# A minibinder against a CheW-like domain-containing protein from Cytophagales

Target sequence: MRTQMPCLLFSLNKELFGIDVENVLRVINLEKLMKVPKSPDFIAGALSLEGNVIPVVDLGKKIELGATTIDKRTKVIILQVHHEDDSIDVGVLIDEVLDVVTINESKVLPPVLDKMGFNTQTLDGMYKIEEDFYMILNATKVFEKELATLV

Starting binder sequence: QPLTMQEKLLRYLFSDYSDEELEELLEEVKKYQEENEDDEDYDDYYPEYDPEGDAKYRLKRRKRR

Predicted starting complex, target first:
Amino acid sequence: MRTQMPCLLFSLNKELFGIDVENVLRVINLEKLMKVPKSPDFIAGALSLEGNVIPVVDLGKKIELGATTIDKRTKVIILQVHHEDDSIDVGVLIDEVLDVVTINESKVLPPVLDKMGFNTQTLDGMYKIEEDFYMILNATKVFEKELATLV
Amino acid sequence: QPLTMQEKLLRYLFSDYSDEELEELLEEVKKYQEENEDDEDYDDYYPEYDPEGDAKYRLKRRKRR
């Protein structure tokens, strides 16, 4: 039985996260993001990638961790989230990419919902690497409201 | 004919735009990106399969020019 998952590690608002690399299309710098004034509060803007328009989400707002601090070092992870026989592409703002590692999914611990201070329904759980705990985001759970309305 | 999920997502997120305004917005986004594609400060990484690495994937920097 194989429970290994390649995981992109990143930071956001001084917290540590991981996400399945299979959801990651690209990581780019946030230099030229077009603003979209008539959009939900969690939308930071939009960009085009290979002729496809991609909304860019303030991930901190989306998961209720607090707004992302946007500066020259801000990165965008372009996620591909599968649903049924199709998918959506969505960018998310992050502070910094840290590494790509393999994690053992059987060692992912349940999140401690009452003590984390943000919306932990977006997590698969927590994963310890050395002295640090990483919150493993589930891309489908982050966007479940949007996915539910697109059927 | 049928809308892709991406098209449905954009219509959902940008529902305060009329259909005509949304089409204009989408073209403006594409045009804006094309005008900025050769920015030398642009860093671009993508996951690449690496069978020799422990993770079997790595982030590879796209060549900047």
């Amino acid at each position: 039985m194989r429970t290994q998952m390649p995981c992109l590690l990143f930071s956001l608002n001084k917290e540590l996260f991981g996400i399945d690399v299979e959801n990651v299309l690209r990581v780019i710098n946030l230099e030229k993001l077009m603003k979209v004034p008539k959009s939900p509060d969690f939308i930071a803007g939009a960009l085009s990638l290979e002729g496809n328009v991609i909304p860019v989400v303030d991930l901190g707002k989306k998961i209720e961790l607090g707004a992302t601090t946007i500066d020259k070092r801000t990165k965008v992870i372009i996620l591909q989230v599968h649903h049924e026989d199709d998918s959506i592409d969505v960018g998310v703002l992050i502070d910094e990419v840290l590494d790509v590692v393999t994690i053992n999914e059987s060692k992912v611990l349940p999140p401690v919902l009452d003590k984390m201070g943000f919306n932990t329904q977006t997590l698969d759980g927590m994963y310890k690497i050395e002295e640090d705990f990483y919150m493993i985001l589930n891309a489908t759970k982050v966007f479940e409201k949007e996915l539910a309305t697109l059927v | 004919q049928p809308l892709t999920m991406q098209e449905k997502l954009l219509r959902y997120l940008f529902s305060d735009y009329s259909d005509e305004e949304l089409e204009e917005l989408l073209e403006e986004v594409k045009k804006y990106q094309e005008e900025n594609e050769d920015d030398e400060d642009y860093d671009d990484y993508y996951p690449e399969y690496d069978p020799e690495g422990d993770a079997k994937y790595r982030l590879k920097r796209r060549k900047r020019r």

Every structure and outcome here reflects how a predictive model saw the interface, and none was measured in a laboratory.

## The helices and outlying loops

Leu13→Met with Phe14→Leu, in the binder's first helix, was expected to lower affinity relative to the starting design. Leu13 had rested against the target's Phe42, Ile43 and Pro55. Methionine gave up Phe42 and reached toward Phe143 and Glu146, while the smaller residue at binder position 14 lost the target's Ile43. This hydrophobic patch may have been less snugly filled, and the starting sequence remained the working design.

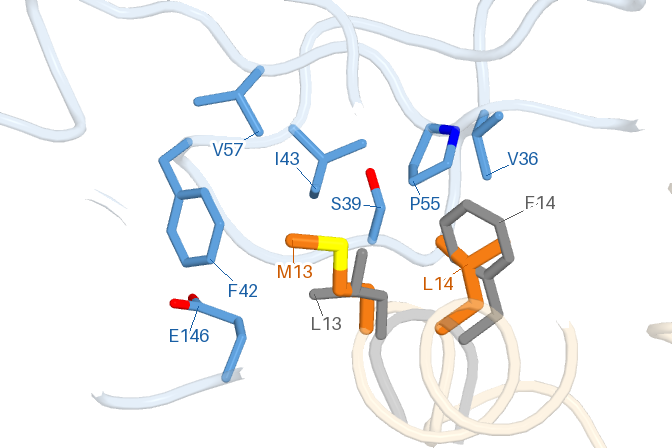
Leu13→Met and Phe14→Leu near target Val36, Phe42, Ile43 and Pro55, with old side chains gray, new ones orange and target residues blue. Dashes in these pictures mark polar contacts in a single prediction; the text counts only contacts that most of the models share.

Leu26→Met with Ala55→Glu seemed neutral for predicted binding and was not kept. In the second helix, methionine preserved leucine's contact with target Val53. In the loop, Ala55 had touched the target's Val100 and Val101 and made a backbone hydrogen bond to Thr102, whereas glutamate only grazed Thr102. Those loop contacts appeared dispensable.

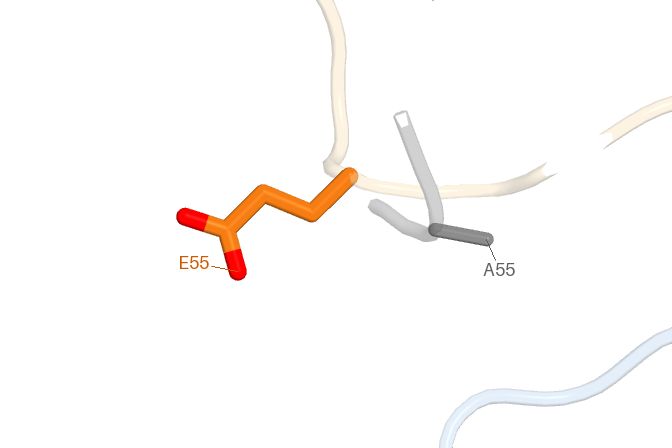
Ala55→Glu, with the old binder laid onto the new pose and no target residue near enough to draw.

In the model, Leu26→Phe with Asp41→Leu left the binder no better or worse at binding, and the working design stood. Phenylalanine also lay against target Val53. The loop edit removed a negative charge near the target's Glu31 but forfeited a backbone hydrogen bond to its Asn29, changes that may have offset each other.

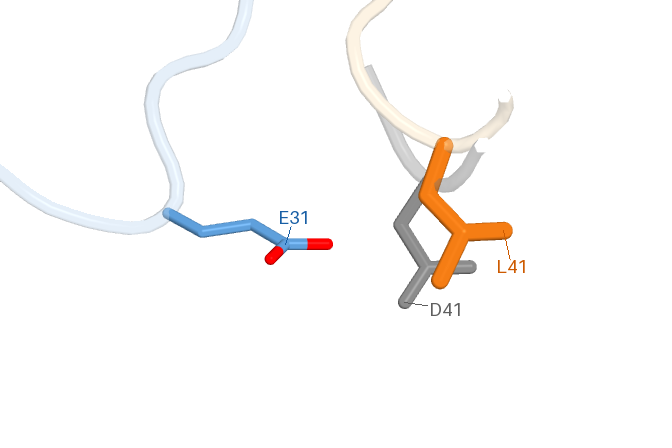
Asp41→Leu beside target Glu31.

The variant with Tyr12→Leu and Ala55→Tyr was predicted to bind on par with the working design and was set aside. Leu12 retained the first helix's contacts with target Glu146 and Thr149 and added Leu150, so an aromatic ring seemed unnecessary there. Tyr55 found no stable partner, again without evident net cost.

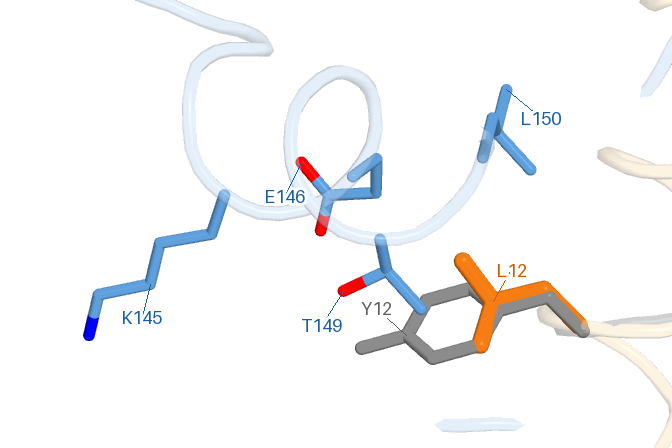
Tyr12→Leu among target Lys145, Glu146, Thr149 and Leu150.

## The first helix and the turn beyond it

Gln6→Ile with Leu13→Tyr was expected to reduce affinity and was dropped. Gln6 had hydrogen-bonded to the target backbone at Val53 and Asp89, which isoleucine's hydrocarbon side chain could not do. Tyr13 kept leucine's partners, reached target Val57 and formed a hydrogen bond to Glu146. The lost glutamine bonds or the added bulk at position 13 could have outweighed those gains.

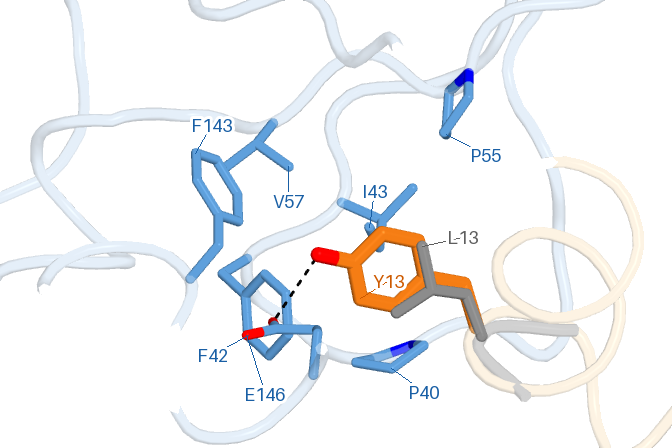
Leu13→Tyr among target Phe42, Ile43, Pro55, Val57 and Glu146.

Lys8→Arg with Asp54→Tyr seemed to make no difference to predicted binding, and neither edit was retained. Arginine lay against the target's Leu150, which lysine had only brushed. Tyr54 drifted out of steady contact, losing the backbone hydrogen bond to target Thr102. Both positions looked peripheral.

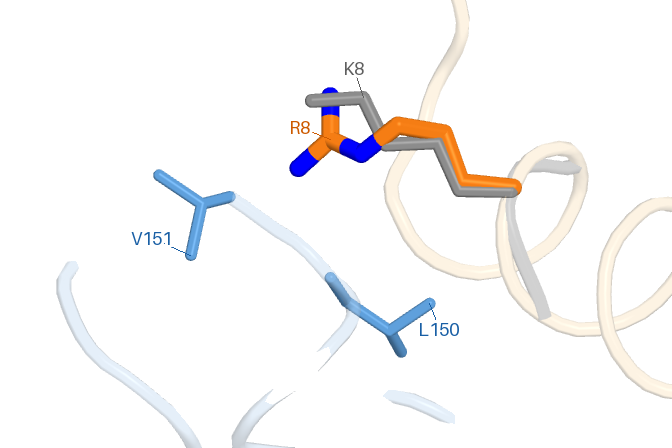
Lys8→Arg beside target Leu150 and Val151.

Tyr17→Arg with Glu21→Asp left the modelled binder far worse at binding and was discarded. Tyr17, between the helices, had leaned on target Val36 and Lys38 and hydrogen-bonded to the latter's backbone, while binder Glu21 formed a salt bridge with the same lysine. The variant could not be placed reliably, so its contacts were unknown. Plausibly, arginine brought a positive charge too near that lysine, and the shorter aspartate struggled to reach it.

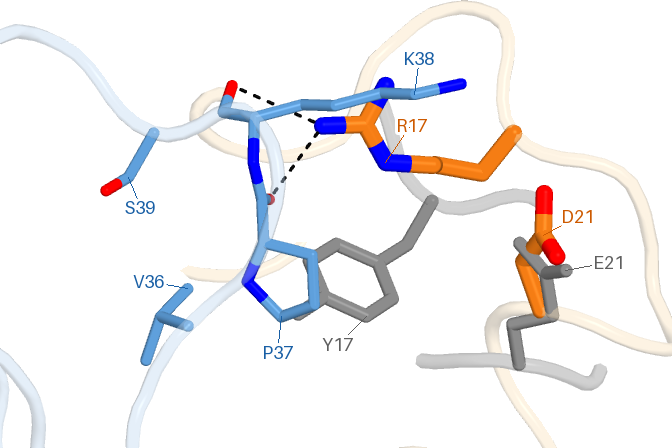
Tyr17→Arg and Glu21→Asp near target Val36, Pro37, Lys38 and Ser39.

## Along the binder's helical face

The variant with Met5→Lys and Leu10→Ile was predicted to bind more strongly, and it became the working design. Met5, near the start of the first helix, had spread across the target's His83, Asp86, Ser87, Ile88 and Leu150. Lysine stayed against Asp86, formed a salt bridge with Glu84 and hydrogen-bonded to the His83 backbone. Ile10 kept leucine's contacts with target Val53 and Pro55. A positive charge beside an acidic loop was the likelier explanation, although the edits were not tested separately.

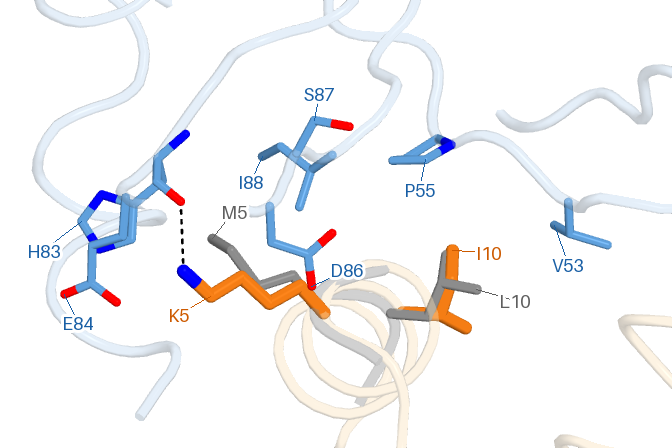
Met5→Lys and Leu10→Ile with target Val53, Pro55, His83, Glu84, Asp86 and Ile88.

Leu9→Phe with Leu13→Asp was expected to lower affinity sharply and was rejected. Leu9 had nestled among the target's Pro55, Ile88, Glu146 and Leu150, one helical turn from binder Leu13. No dependable arrangement of the complex emerged. The ring may have crowded its site, and a carboxylate would have been costly to bury against target Phe42 and Ile43.

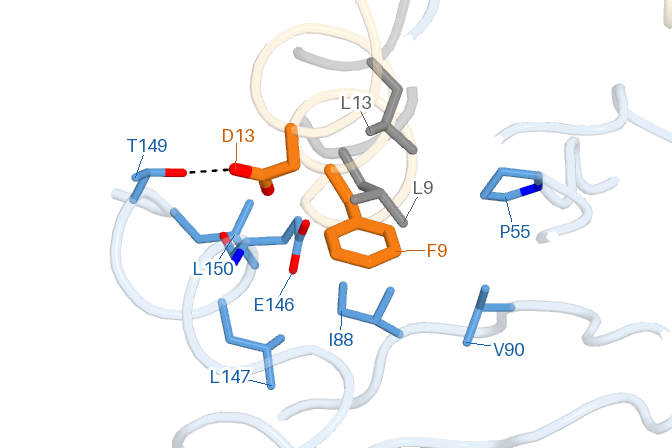
Leu9→Phe and Leu13→Asp near target Pro55, Ile88, Glu146 and Leu150.

Leu13→Ser with Glu28→Met seemed to hurt predicted binding severely and was not kept. Serine reached only the target's Pro55, leaving Phe42 and Ile43. In the second helix, Met28 touched target Met34 as glutamate had. An underfilled hydrophobic patch was the more likely cause, even though binder Phe14 regained its contact with Ile43.

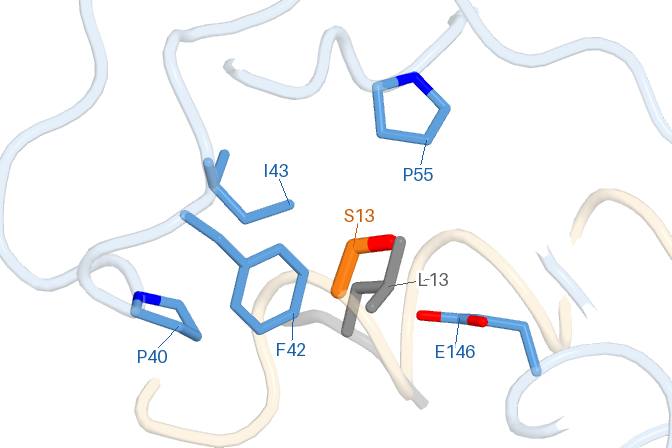
Leu13→Ser near target Phe42, Ile43 and Pro55.

In the model, Lys5→Met with Ala55→Asn made the binder worse at binding, so Lys5 and Ala55 stayed. Methionine recovered its broad contacts but surrendered the salt bridge to target Glu84 and the hydrogen bond to His83. Asn55 only skimmed target Thr102. Because earlier variants had tolerated changes at position 55, the result pointed toward the lysine, without proving its role.

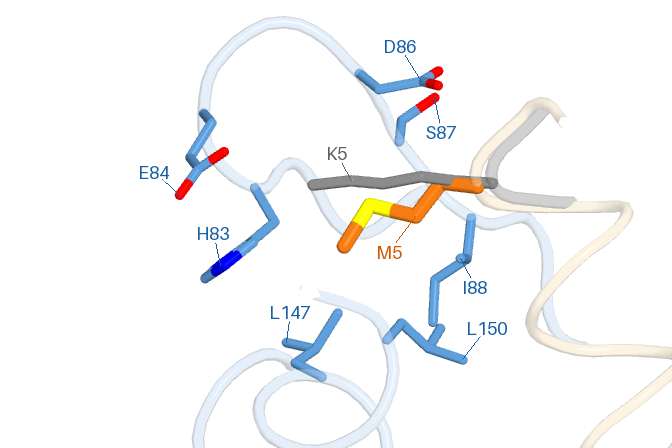
Lys5→Met beside target His83, Glu84, Asp86, Ile88 and Leu150.

The variant with Leu13→Phe and Asp39→Glu was predicted to bind more weakly and was abandoned. Phenylalanine kept all of leucine's partners and added target Glu146. The loop residue at binder position 39 shifted from the like-charged target Glu31 to a glancing contact with Lys32. Neither change explained the decline, though binder Asn36 also lost its hydrogen bond to the target's Lys32 backbone.

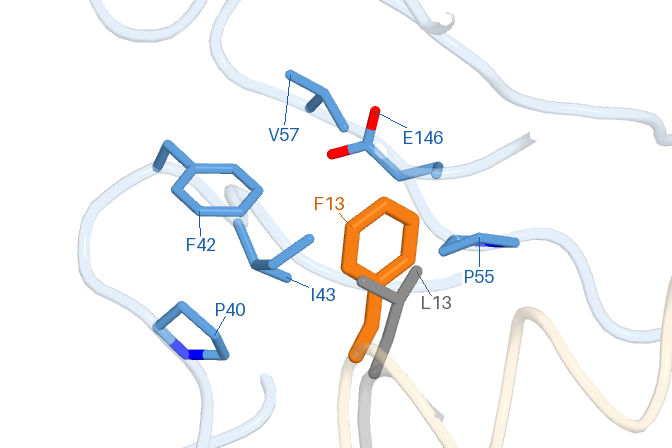
Leu13→Phe among target Phe42, Ile43, Pro55 and Glu146.

## The second helix and the strands

Asp39→Glu with Tyr57→Phe was expected to lower affinity and was not adopted. Glu39 had no lasting partner. In the second strand, Tyr57 had lain against the target's Pro6 and Val21, but phenylalanine left both and merely grazed Val100. The hydroxyl may have helped orient the ring. However, Glu39 and the loss of binder Asn36's hydrogen bond were shared with the preceding variant, so the cause remained open.

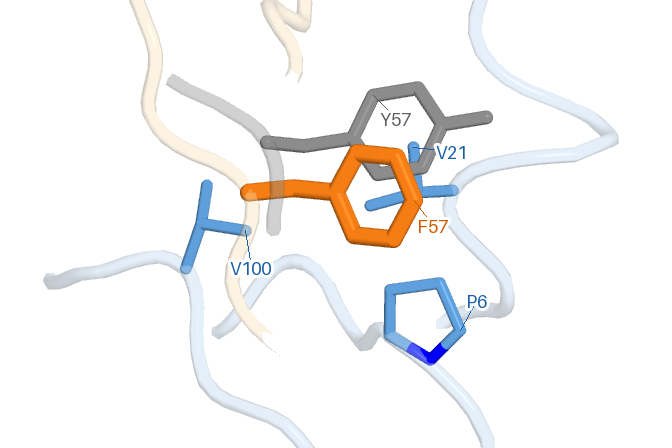
Tyr57→Phe near target Pro6, Val21 and Val100.

Leu26→Gln with Lys30→Ile seemed to weaken predicted binding, and the working design was unchanged. Gln26 still met target Val53, but brought a polar amide where only hydrophobic residues had been tried. Lys30 had stretched along the target's Ser48 and Val53, which the shorter, branched isoleucine hardly reached. Either edit could have loosened the second helix's fit.

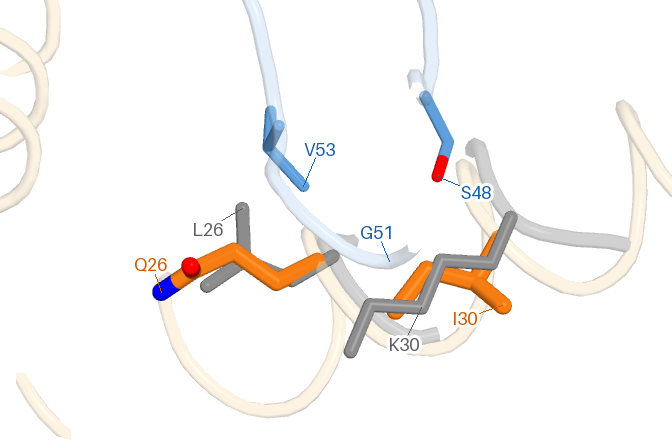
Lys30→Ile and Leu26→Gln near target Ser48, Gly51 and Val53.

Tyr32→Phe with Asp43→Gln left the modelled binder better at binding, and both edits entered the working design. Phe32 kept tyrosine's contacts with target Lys32, Leu33 and Met34. In the first strand, Gln43 preserved the backbone pairing with target Asn29 and added another hydrogen bond to it, while binder Tyr42 gained contact with target Leu30. The longer, neutral amide may have suited this strand edge, though the phenylalanine could also have contributed.

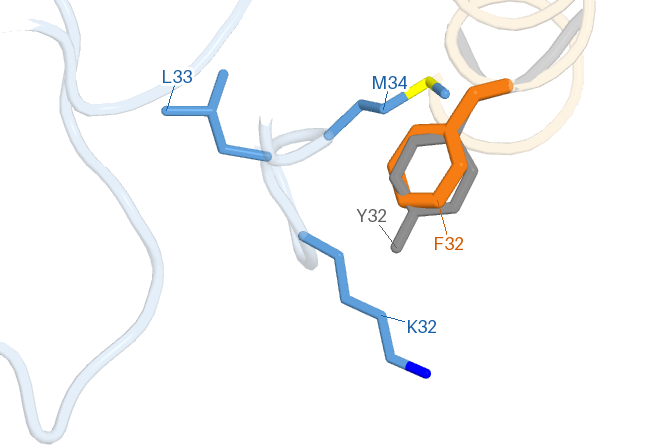
Tyr32→Phe against target Lys32, Leu33 and Met34.

The variant with Leu9→Gly and Tyr46→Trp was predicted to bind far more weakly and was discarded. Its position on the target was too uncertain to assign contacts. Tyr46, in the first strand, had scarcely met the target's Leu25 and Arg26, whereas Leu9 had sat well within the interface. Glycine probably emptied that site and may have destabilized the helix.

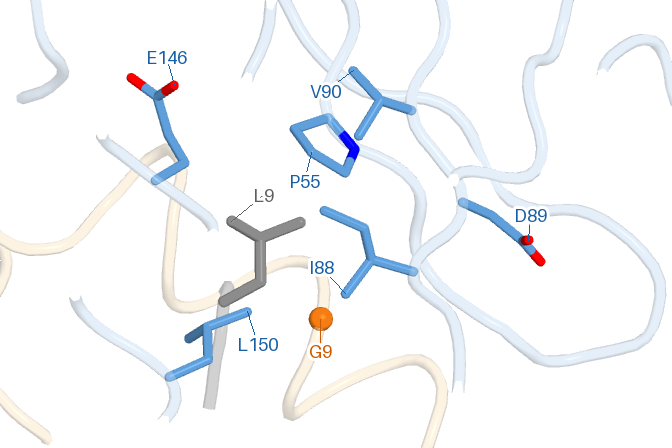
Leu9→Gly, with the variant laid onto the earlier design's pose near target Pro55, Ile88, Glu146 and Leu150.

Gln43→Asn with Pro47→Leu was expected to lower affinity greatly and was not kept. The shorter asparagine held only the backbone pairing with target Asn29. Leu47 touched target Val21 and Val24 as proline had, but lacked the ring that restrains the backbone. Binder Arg62 also lost its contact with target Arg26 and its salt bridge to Glu50, suggesting that the strand region had shifted.

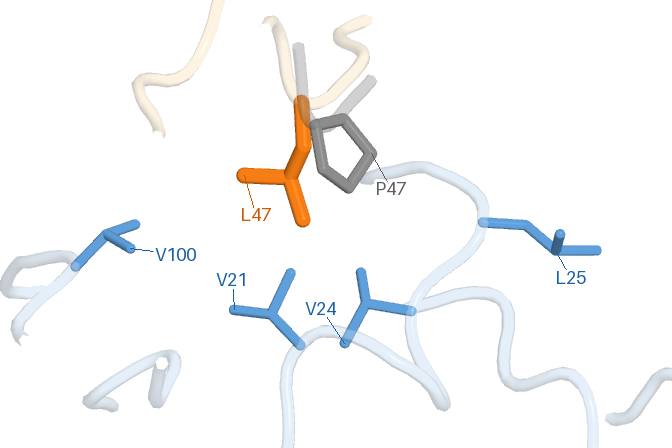
Pro47→Leu near target Val21, Val24, Leu25 and Val100.

## The interface as a whole

The best design carried Met5→Lys, Leu10→Ile, Tyr32→Phe and Asp43→Gln. It was predicted to bind far better than the starting design, with a confidently modelled interface.

Final binder sequence: QPLTKQEKLIRYLFSDYSDEELEELLEEVKKFQEENEDDEDYQDYYPEYDPEGDAKYRLKRRKRR

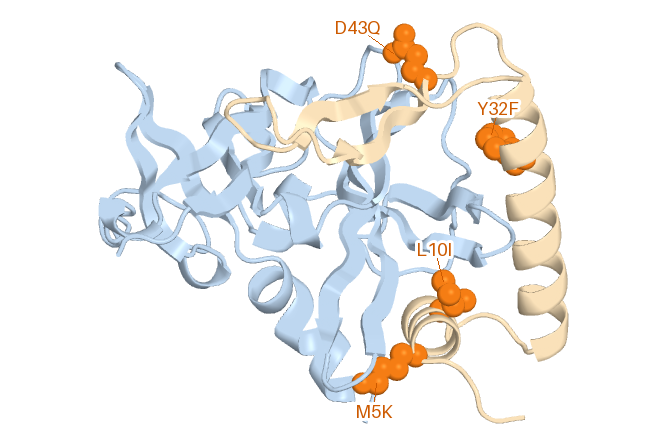
The final complex, with the target pale blue, the binder pale orange and the side chains that differed from the start shown as orange spheres.

Since edits always came in pairs, the preferences of individual positions were inferences. The predictions favored leucines at binder positions 9 and 13, covering the target's hydrophobic surface around Phe42, Ile43, Pro55 and Ile88. Every variant that replaced either fared worse, whether the replacement was smaller, charged, more flexible or aromatic. Nearby, they favored retaining Phe14, with Ile10 and a hydrophobic residue at position 26 against target Val53.

Around this core, the predictions favored polar side chains with the right charge and reach: Lys5 at the target's acidic Glu84 loop, Gln6 bonding to its backbone, Tyr17 and Glu21 at its Lys38, and Gln43 at its Asn29, where the strands paired. Binder Lys30, Phe32, Asp39, Pro47 and Tyr57 also belonged to the preferred combination, while positions 8, 12, 41, 54 and 55 appeared more tolerant. The changes to avoid, on these predictions, were resizing the core leucines, placing a positive charge beside target Lys38 and shortening the side chains that reached polar partners.